Researcher: How does this 91-residue minibinder sit on its target, a PqqD family protein from a Bdellovibrionales bacterium?

Target sequence: METYRQNPSIAWNVIGDQVVALSLGEERRIHEFSEVASVIWQHLNSGINFEELHQVVVDQFEVEPAEARKDLRDLLDDLTAKGLVEVHP

Starting design: SEKRRLGREGETPAAARSRRRRLFSPVGREIPEELLRAVEAAKGDLAEQGRAAAEYAAKRRAAGKPPYVREMFESEEEYQAELAEYRRRLQ

Backbone model:
């Protein structure tokens, strides 16, 4: 089962409850995370599979589980494409 | 523990989905010159680079600037509504 983890070469920190991260590849960008994305990011510190992460979201936020599944998939794909998150088999 | 509500009263389904997508998505933007210089001066020290990024974000919040940009919204009306809500929460 695939696990997701923060890319360890990404510099990041928090302001209150919100994450800020830097991607320094060809495009040098600052990423400001929303409340939900910040919660998700902090659970990626030690590797977690999709279903575990989905459970985190539905446990902490009042959200339709099926819609959250789609939004979480989109987020993880986006973070992976940006090099912020790694996927490990 | 207590769940955090993501929806708003009276919100249309389209508005709810748009706001939910914003709540899941980070906002990326070009690193401004000031922050870039601090990042380069850190010479790859991830902790120092993270502190510089946090300091930049803290300055934005002190100036009342939200952690999102206009492009994240389908309309100017949605953007202004969210900005007004953000400002109310700061008071």
């Amino acid at each position: 089962m695939e696990t997701y983890r923060q890319n360890p070469s990404i510099a990041w920190n928090v302001i209150g409850d919100q994450v800020v991260a830097l991607s320094l590849g060809e495009e040098r960008r600052i990423h400001e995370f929303s409340e939900v994305a910040s919660v998700i990011w902090q659970h990626l510190n030690s590797g977690i599979n999709f279903e575990e992460l989905h459970q985190v979201v539905v446990d902490q936020f009042e959200v339709e589980p099926a819609e959250a599944r789609k939004d979480l998939r989109d987020l993880l794909d986006d973070l992976t494409a940006k090099g912020l998150v790694e996927v490990h088999p | 523990s207590e769940k955090r509500r993501l929806g708003r009263e009276g919100e249309t389904p389209a508005a709810a989905r748009s706001r939910r997508r914003r709540l899941f998505s980070p906002v990326g933007r070009e690193i401004p010159e000031e922050l870039l210089r601090a990042v380069e001066a850190a010479k790859g020290d991830l902790a120092e680079q993270g502190r510089a990024a946090a300091e930049y974000a803290a300055k934005r919040r002190a100036a009342g600037k939200p952690p999102y940009v206009r492009e994240m919204f389908e309309s100017e009306e949605e953007y202004q509504a969210e900005l007004a809500e953000y400002r109310r929460r700061l008071q």

Modeller: The structures and binding effects here are all computed, and none is measured. Binder Phe24 sits among target Val36, Ile40, Val57 and Leu72, with binder arginines pairing with nearby acids. The following binder loop runs along the target strand at Ile30 and Glu32, and the second and third helices cover the neighbouring sheet. Near the binder's N-terminus, Lys3, Arg4 and Leu6 gather around target Phe61.

Researcher: What do A16R and A58Q do together in the binder?

Modeller: The predicted effect is neutral, so the starting design stays. Binder Arg16 makes a salt bridge with target Glu67 where alanine had no lasting contact, and binder Gln58 rests against target Ile15 as alanine did. Glu67 already has a partner in binder Arg20, so another may add little.

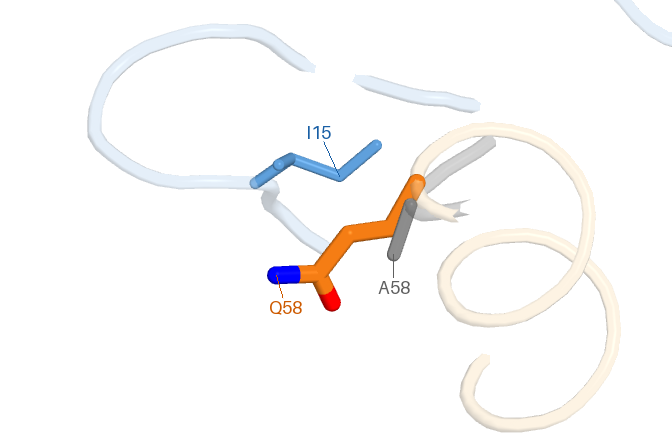
A58Q beside target Ile15, with the old side chain gray, the new one orange and target residues blue. In every panel, a dashed line is a polar contact in that particular model; the text goes by what most predictions agree on, which may be fewer bonds.

Researcher: And G28P with E40D?

Modeller: This mutant is expected to help, and becomes the best design so far. Binder Gly28 had a backbone hydrogen bond to target Arg29, whereas proline lies against that residue. In the second helix, binder Asp40 keeps glutamate's salt bridge with target Arg28. Proline may stiffen the loop in a useful shape, but neither mutation can be credited separately.

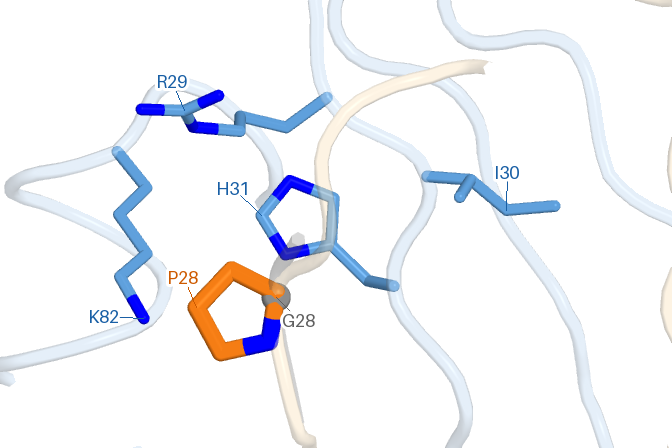
G28P with target Arg29, Ile30, His31 and Lys82.

Researcher: With those carried forward, what about R4Y and A53Y?

Modeller: The predicted effect is strongly negative. Binder Tyr4 still meets target Phe61 but loses arginine's salt bridge with target Glu35 and its backbone bonds with Gln60 and Glu62. In the third helix, binder Ala53 touched target Val20 and Leu22, while tyrosine reaches Ile15, Val20 and Ile30. Lost anchoring, crowding at the sheet, or both could be responsible.

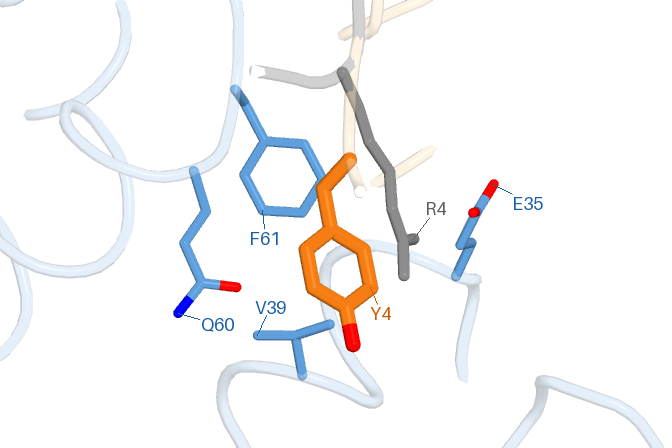
R4Y with target Glu35, Val39, Gln60 and Phe61.

Researcher: Suppose position 4 takes lysine, R4K, along with E30Q.

Modeller: That is expected to make little difference, and is not kept. Binder Lys4 preserves the salt bridge with target Glu35, the Phe61 contact and the backbone bond with Glu62, which suggests either positive side chain can serve. Binder loop position 30 only grazes the target, before and after.

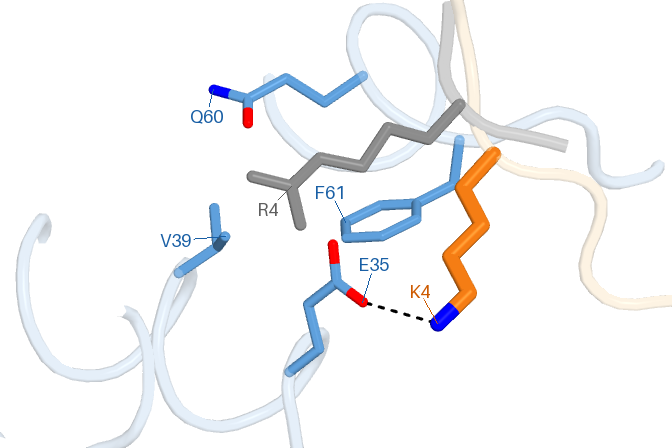
R4K with target Glu35, Val39, Gln60 and Phe61.

Researcher: How does E30S with L46Q fare?

Modeller: The pair is expected to hurt. In the third helix, binder Leu46 lay against target Ser9 and Ala11. Glutamine gives up Ala11 and hydrogen-bonds to the backbone of target Pro8 and Ser9, while binder Ser30 stays peripheral. Those bonds may not repay the cost of taking a polar group out of water, though either mutation could be at fault.

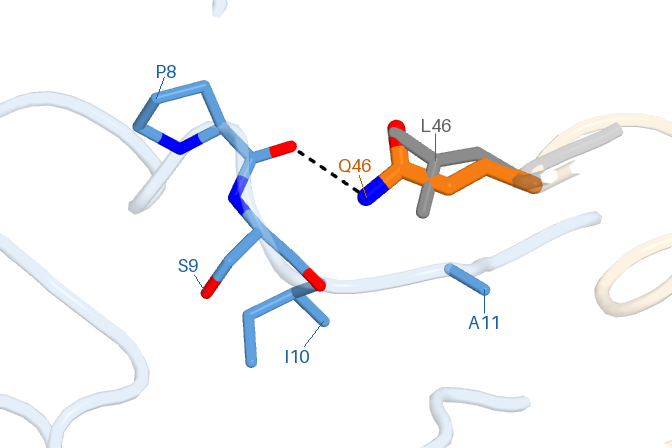
L46Q with target Pro8, Ser9, Ile10 and Ala11.

Researcher: What happens with F24I, at the end of the first helix?

Modeller: No real change is predicted, so phenylalanine stays. Binder Ile24 loses the ring's reach to target Ile40, Val57, Ala68 and Leu72. It keeps Val36 and Asp71, adds Leu75 and makes a backbone bond to target Ser34. A smaller hydrophobic side chain seems sufficient, perhaps because the new contacts compensate.

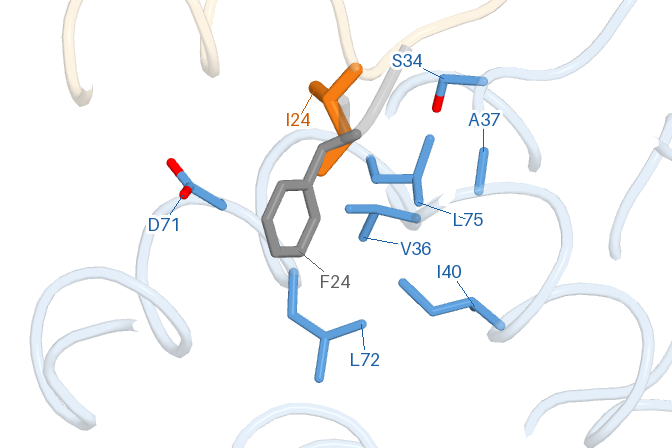
F24I with target Ser34, Val36, Ile40, Asp71, Leu72 and Leu75.

Researcher: And V27N, in the loop that follows?

Modeller: Its predicted effect is positive, making this the best design so far. Binder Val27 offered only a backbone bond with target Glu32. Asparagine keeps that and adds side-chain hydrogen bonds to the Glu32 backbone and to target Ser34. Binder Ser25 and Pro26 also gain backbone bonds. A short amide probably suits this strand edge because it satisfies exposed polar groups that valine's side chain cannot.

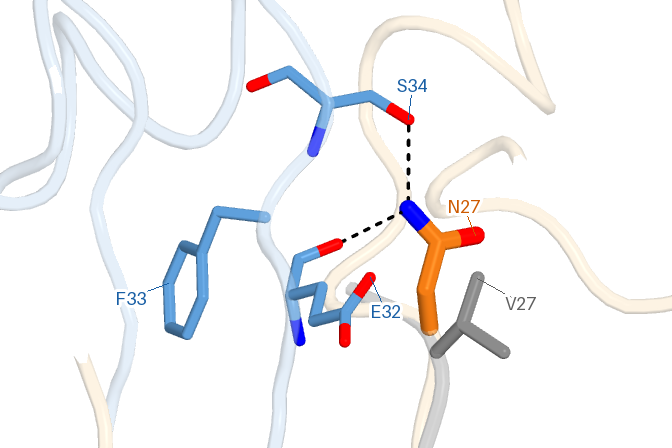
V27N with target Glu32, Phe33 and Ser34.

Researcher: Keeping Asn27 too, what does A53W do?

Modeller: It is expected to hurt badly. Binder Ala53 sits against target Leu22, but with tryptophan the binder has no reliable predicted placement, so there are no new contacts to interpret. Taken with the mutant containing Tyr53, this suggests too little room for a large ring between helix and sheet.

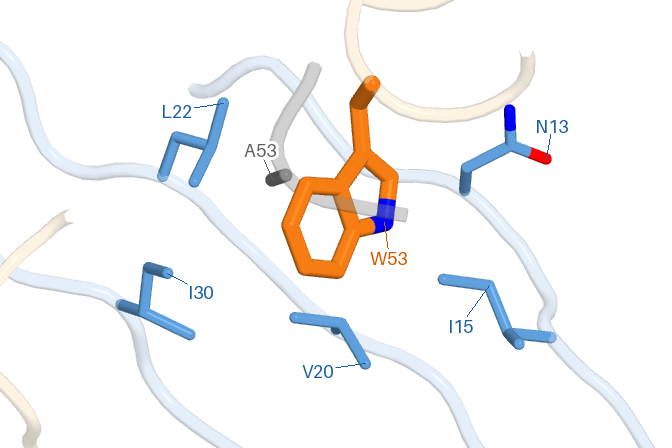
A53W with target Asn13, Ile15, Val20, Leu22 and Ile30.

Researcher: What about P26V?

Modeller: The predicted effect is about neutral, and proline is retained. Binder Pro26 contacts target Phe33, Leu75 and Leu79 and has a backbone bond with Glu32. Valine meets just target His31 and Phe33. It is similarly small and nonpolar, which may be enough when nothing else changes.

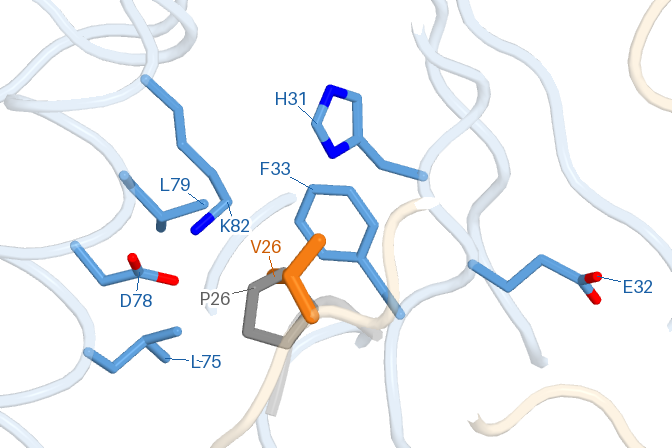
P26V with target His31, Glu32, Phe33, Leu75 and Leu79.

Researcher: And P26V combined with K59A?

Modeller: Here the predicted effect is large and negative. Binder Val26 touches target His31, Phe33 and Leu79, trading the Glu32 backbone bond for one to Lys82, and binder Phe24 loses target Ile40. Position 59, in the third helix, has no persistent target contact either way. Since P26V alone is tolerated, K59A or the combination is implicated, but the contacts don't show how.

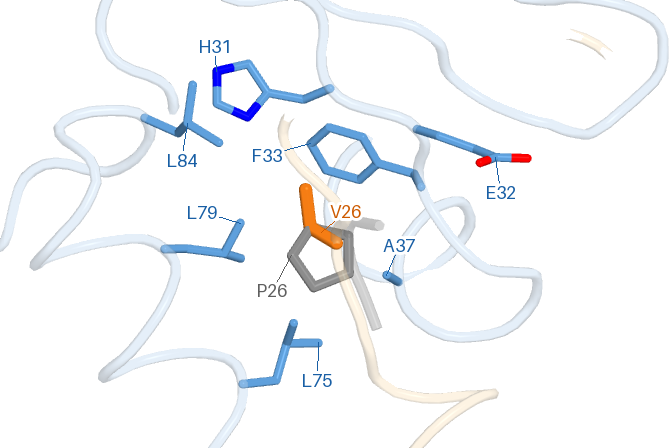
P26V with target His31, Glu32, Phe33, Leu75 and Leu79.

Researcher: What if P26V is paired with E30P?

Modeller: That mutant is expected to hurt. Binder Val26 again lacks proline's backbone bond with target Glu32, and binder Pro30 stays at the fringe, as glutamate did. Between them, binder Asn27 loses its side-chain bonds to target Glu32 and Ser34. Changing both flanks may pull that asparagine out of position.

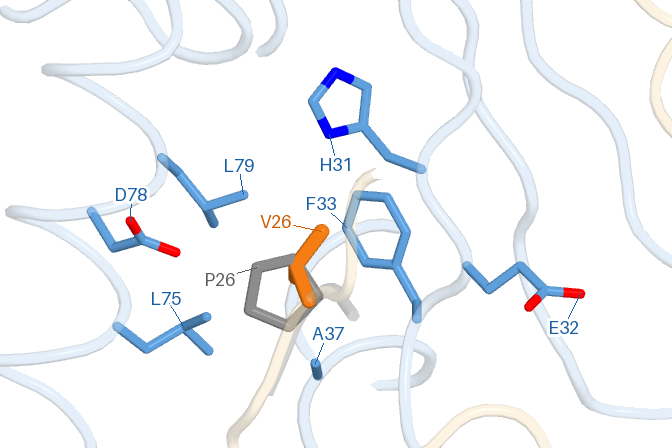
P26V with target Glu32, Phe33, Ala37, Leu75 and Leu79.

Researcher: How about L23A and N27P?

Modeller: A strongly negative effect is predicted. Binder Leu23 touched target Val36 and made backbone bonds with Val36 and Ala37, whereas alanine has only a backbone bond to Ser34. Binder Pro27 loses all of asparagine's contacts, and binder Ser25 and Pro26 lose backbone bonds too. Proline has no backbone NH or polar side chain to offer the strand, a plausible cause, though L23A may share the blame.

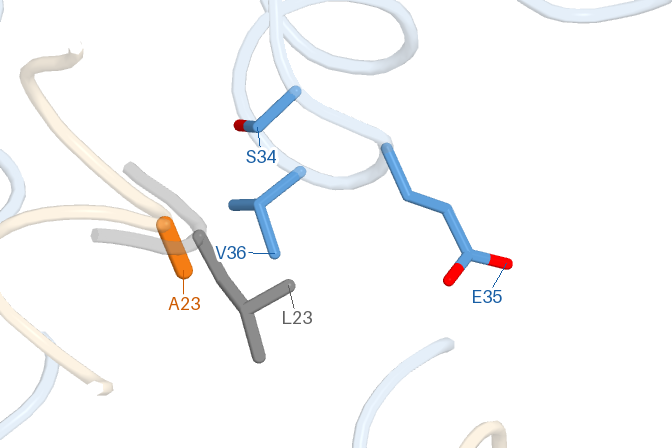
L23A with target Ser34, Glu35 and Val36.

Researcher: What comes of two tryptophans, R21W and E30W?

Modeller: They are expected to hurt a great deal. In the first helix, binder Arg21 paired with target Asp74. Tryptophan instead contacts target Val36, Val57, Asp71, Leu72 and Leu75, largely the pocket binder Phe24 uses, and binder Arg20 loses target Glu67. Binder Trp30 settles against target Arg29, which glutamate only brushed. Competition for the pocket may displace the helix, but the two effects can't be separated.

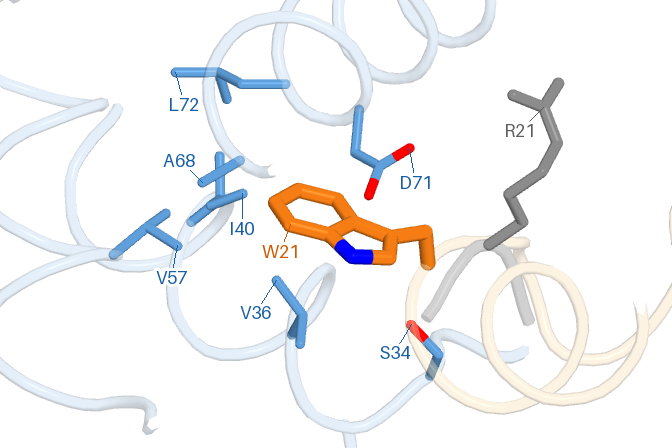
R21W with target Val36, Val57, Asp71 and Leu72.

Researcher: And L46P alone?

Modeller: It is expected neither to help nor to hurt, so leucine stays. Binder Pro46 keeps the contact with target Ala11 and drops Ser9. This site seems not to need leucine's full length, and proline, unlike the earlier glutamine, keeps it nonpolar.

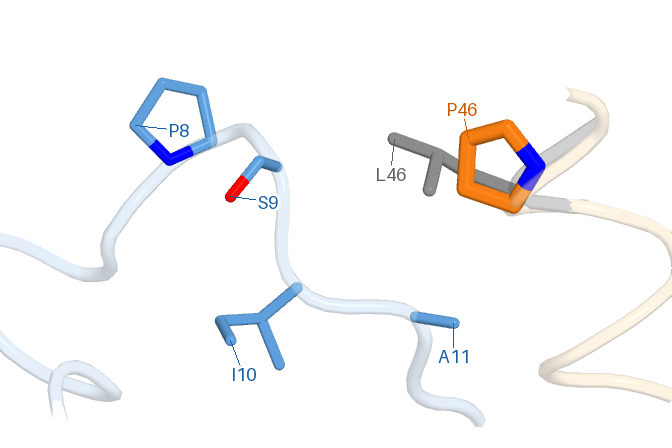
L46P with target Pro8, Ser9, Ile10 and Ala11.

Researcher: What does E30P do by itself?

Modeller: Its predicted effect is negligible, and it is not adopted. Both side chains merely skim target Arg28, Arg29 and Ile30. So E30P and P26V are each tolerated alone yet unfavorable together, as though the loop can absorb one change but not both.

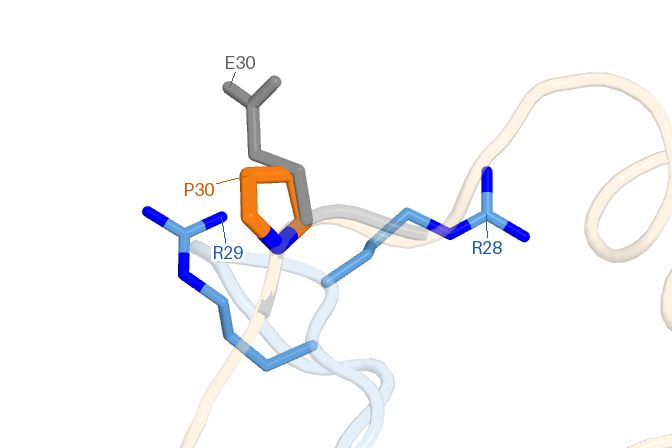
E30P with target Arg28 and Arg29.

Researcher: What about R21K with R22Q?

Modeller: Predicted binding is essentially unchanged, so both arginines remain. Binder Lys21 loses the salt bridge with target Asp74 and only brushes Asp71. Binder Gln22 keeps arginine's backbone bond to target Ser34 and adds a side-chain one. The salt bridge may be dispensable, or the new bond may offset its loss.

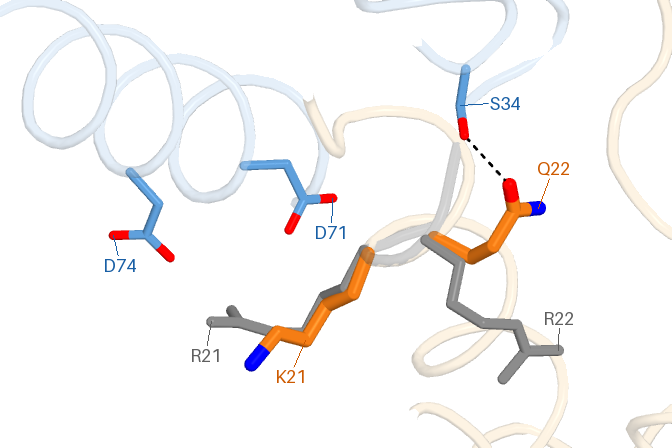
R21K and R22Q with target Ser34, Asp71 and Asp74.

Researcher: How does F24P compare with the best design so far?

Modeller: The predicted effect is sharply negative. Binder Pro24 gives up phenylalanine's pocket and makes only glancing contact with target Ser34, Ala37 and Leu75. Binder Leu23 shifts toward target Leu72, and binder Arg20 loses its salt bridges with target Glu67 and Asp71. Isoleucine was tolerated, so the likely problem is proline's short reach or its constraint on the backbone.

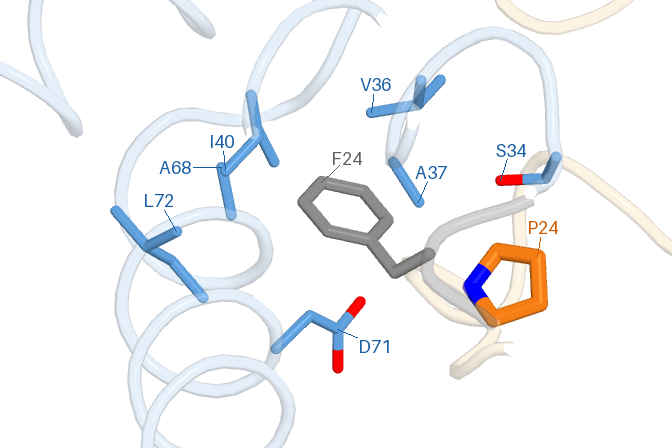
F24P with target Ser34, Val36, Ala37, Ile40, Asp71 and Leu72.

Researcher: And L6W, in the N-terminal loop?

Modeller: This mutation is expected to hurt. Binder Trp6 keeps leucine's contacts with target Val36, Phe61 and Val63, reaches Val57 and hydrogen-bonds to Asp71. However, binder Leu23 loses its hold on target Val36, and binder Arg22 its bond to Ser34. The larger ring seems to gain contacts at its neighbours' expense.

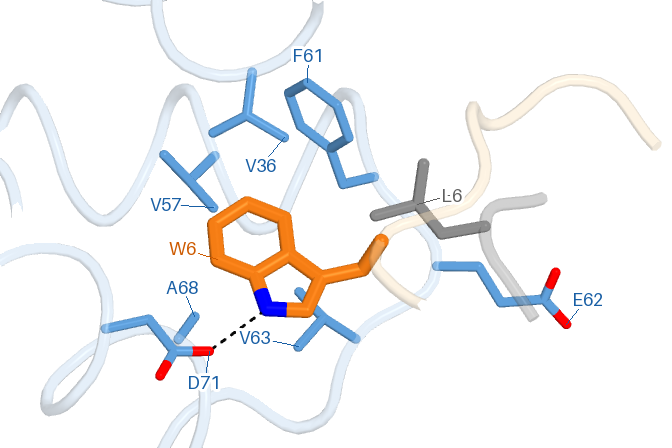
L6W with target Val36, Val57, Phe61, Val63 and Asp71.

Researcher: What does the charge reversal R51E do?

Modeller: Little effect is expected, and it is not kept. Binder position 51, in the third helix, hardly reaches target Asn13 with either side chain, so its charge probably matters little. Binder Arg61 loses contact with target Ile15 without evident cost.

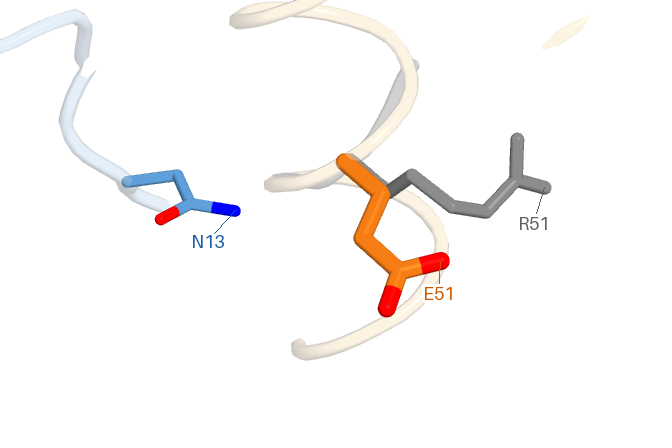
R51E beside target Asn13.

Researcher: Which design comes out best overall?

Modeller: The one carrying V27N, G28P and E40D. It is predicted to bind far better than the starting design, with a confidently modelled interface.

Final design: SEKRRLGREGETPAAARSRRRRLFSPNPREIPEELLRAVDAAKGDLAEQGRAAAEYAAKRRAAGKPPYVREMFESEEEYQAELAEYRRRLQ

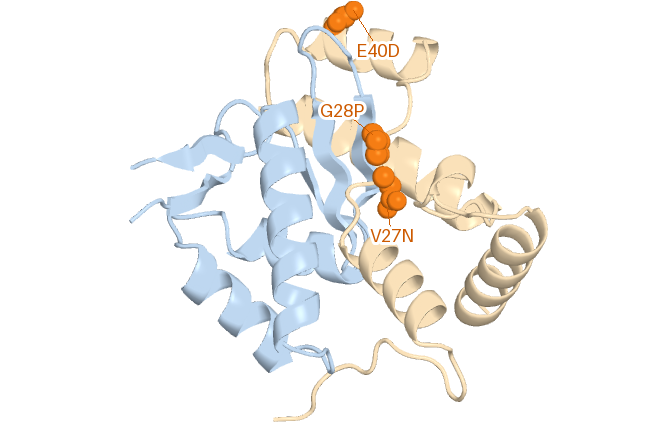
The whole final complex, with the target pale blue, the binder pale orange and side chains that differ from the start as orange spheres.

Researcher: So what does this target want from a binder?

Modeller: The predictions favor a loop hydrogen-bonded along target Ile30 to Ser34, with asparagine at binder position 27 reaching Glu32 and Ser34. Binder Pro28 and Asp40, facing target Arg29 and Arg28, are favored as a pair. Around target Val36, they favor phenylalanine or isoleucine at binder position 24, flanked by leucines at 6 and 23. Binder position 4 suits arginine or lysine opposite target Glu35, and binder Arg20 complements target Glu67 and Asp71. Against the sheet, binder position 53 is best left small and 46 probably nonpolar.

They argue against tryptophan at binder positions 6 and 53 and proline at 24. Proline at 27 and large rings at 4 and 21 are also suspect, though seen only alongside other mutations. Extra contacts are no benefit if they disturb existing ones, and mutations tolerated singly, like those at 26 and 30, can be unfavorable together.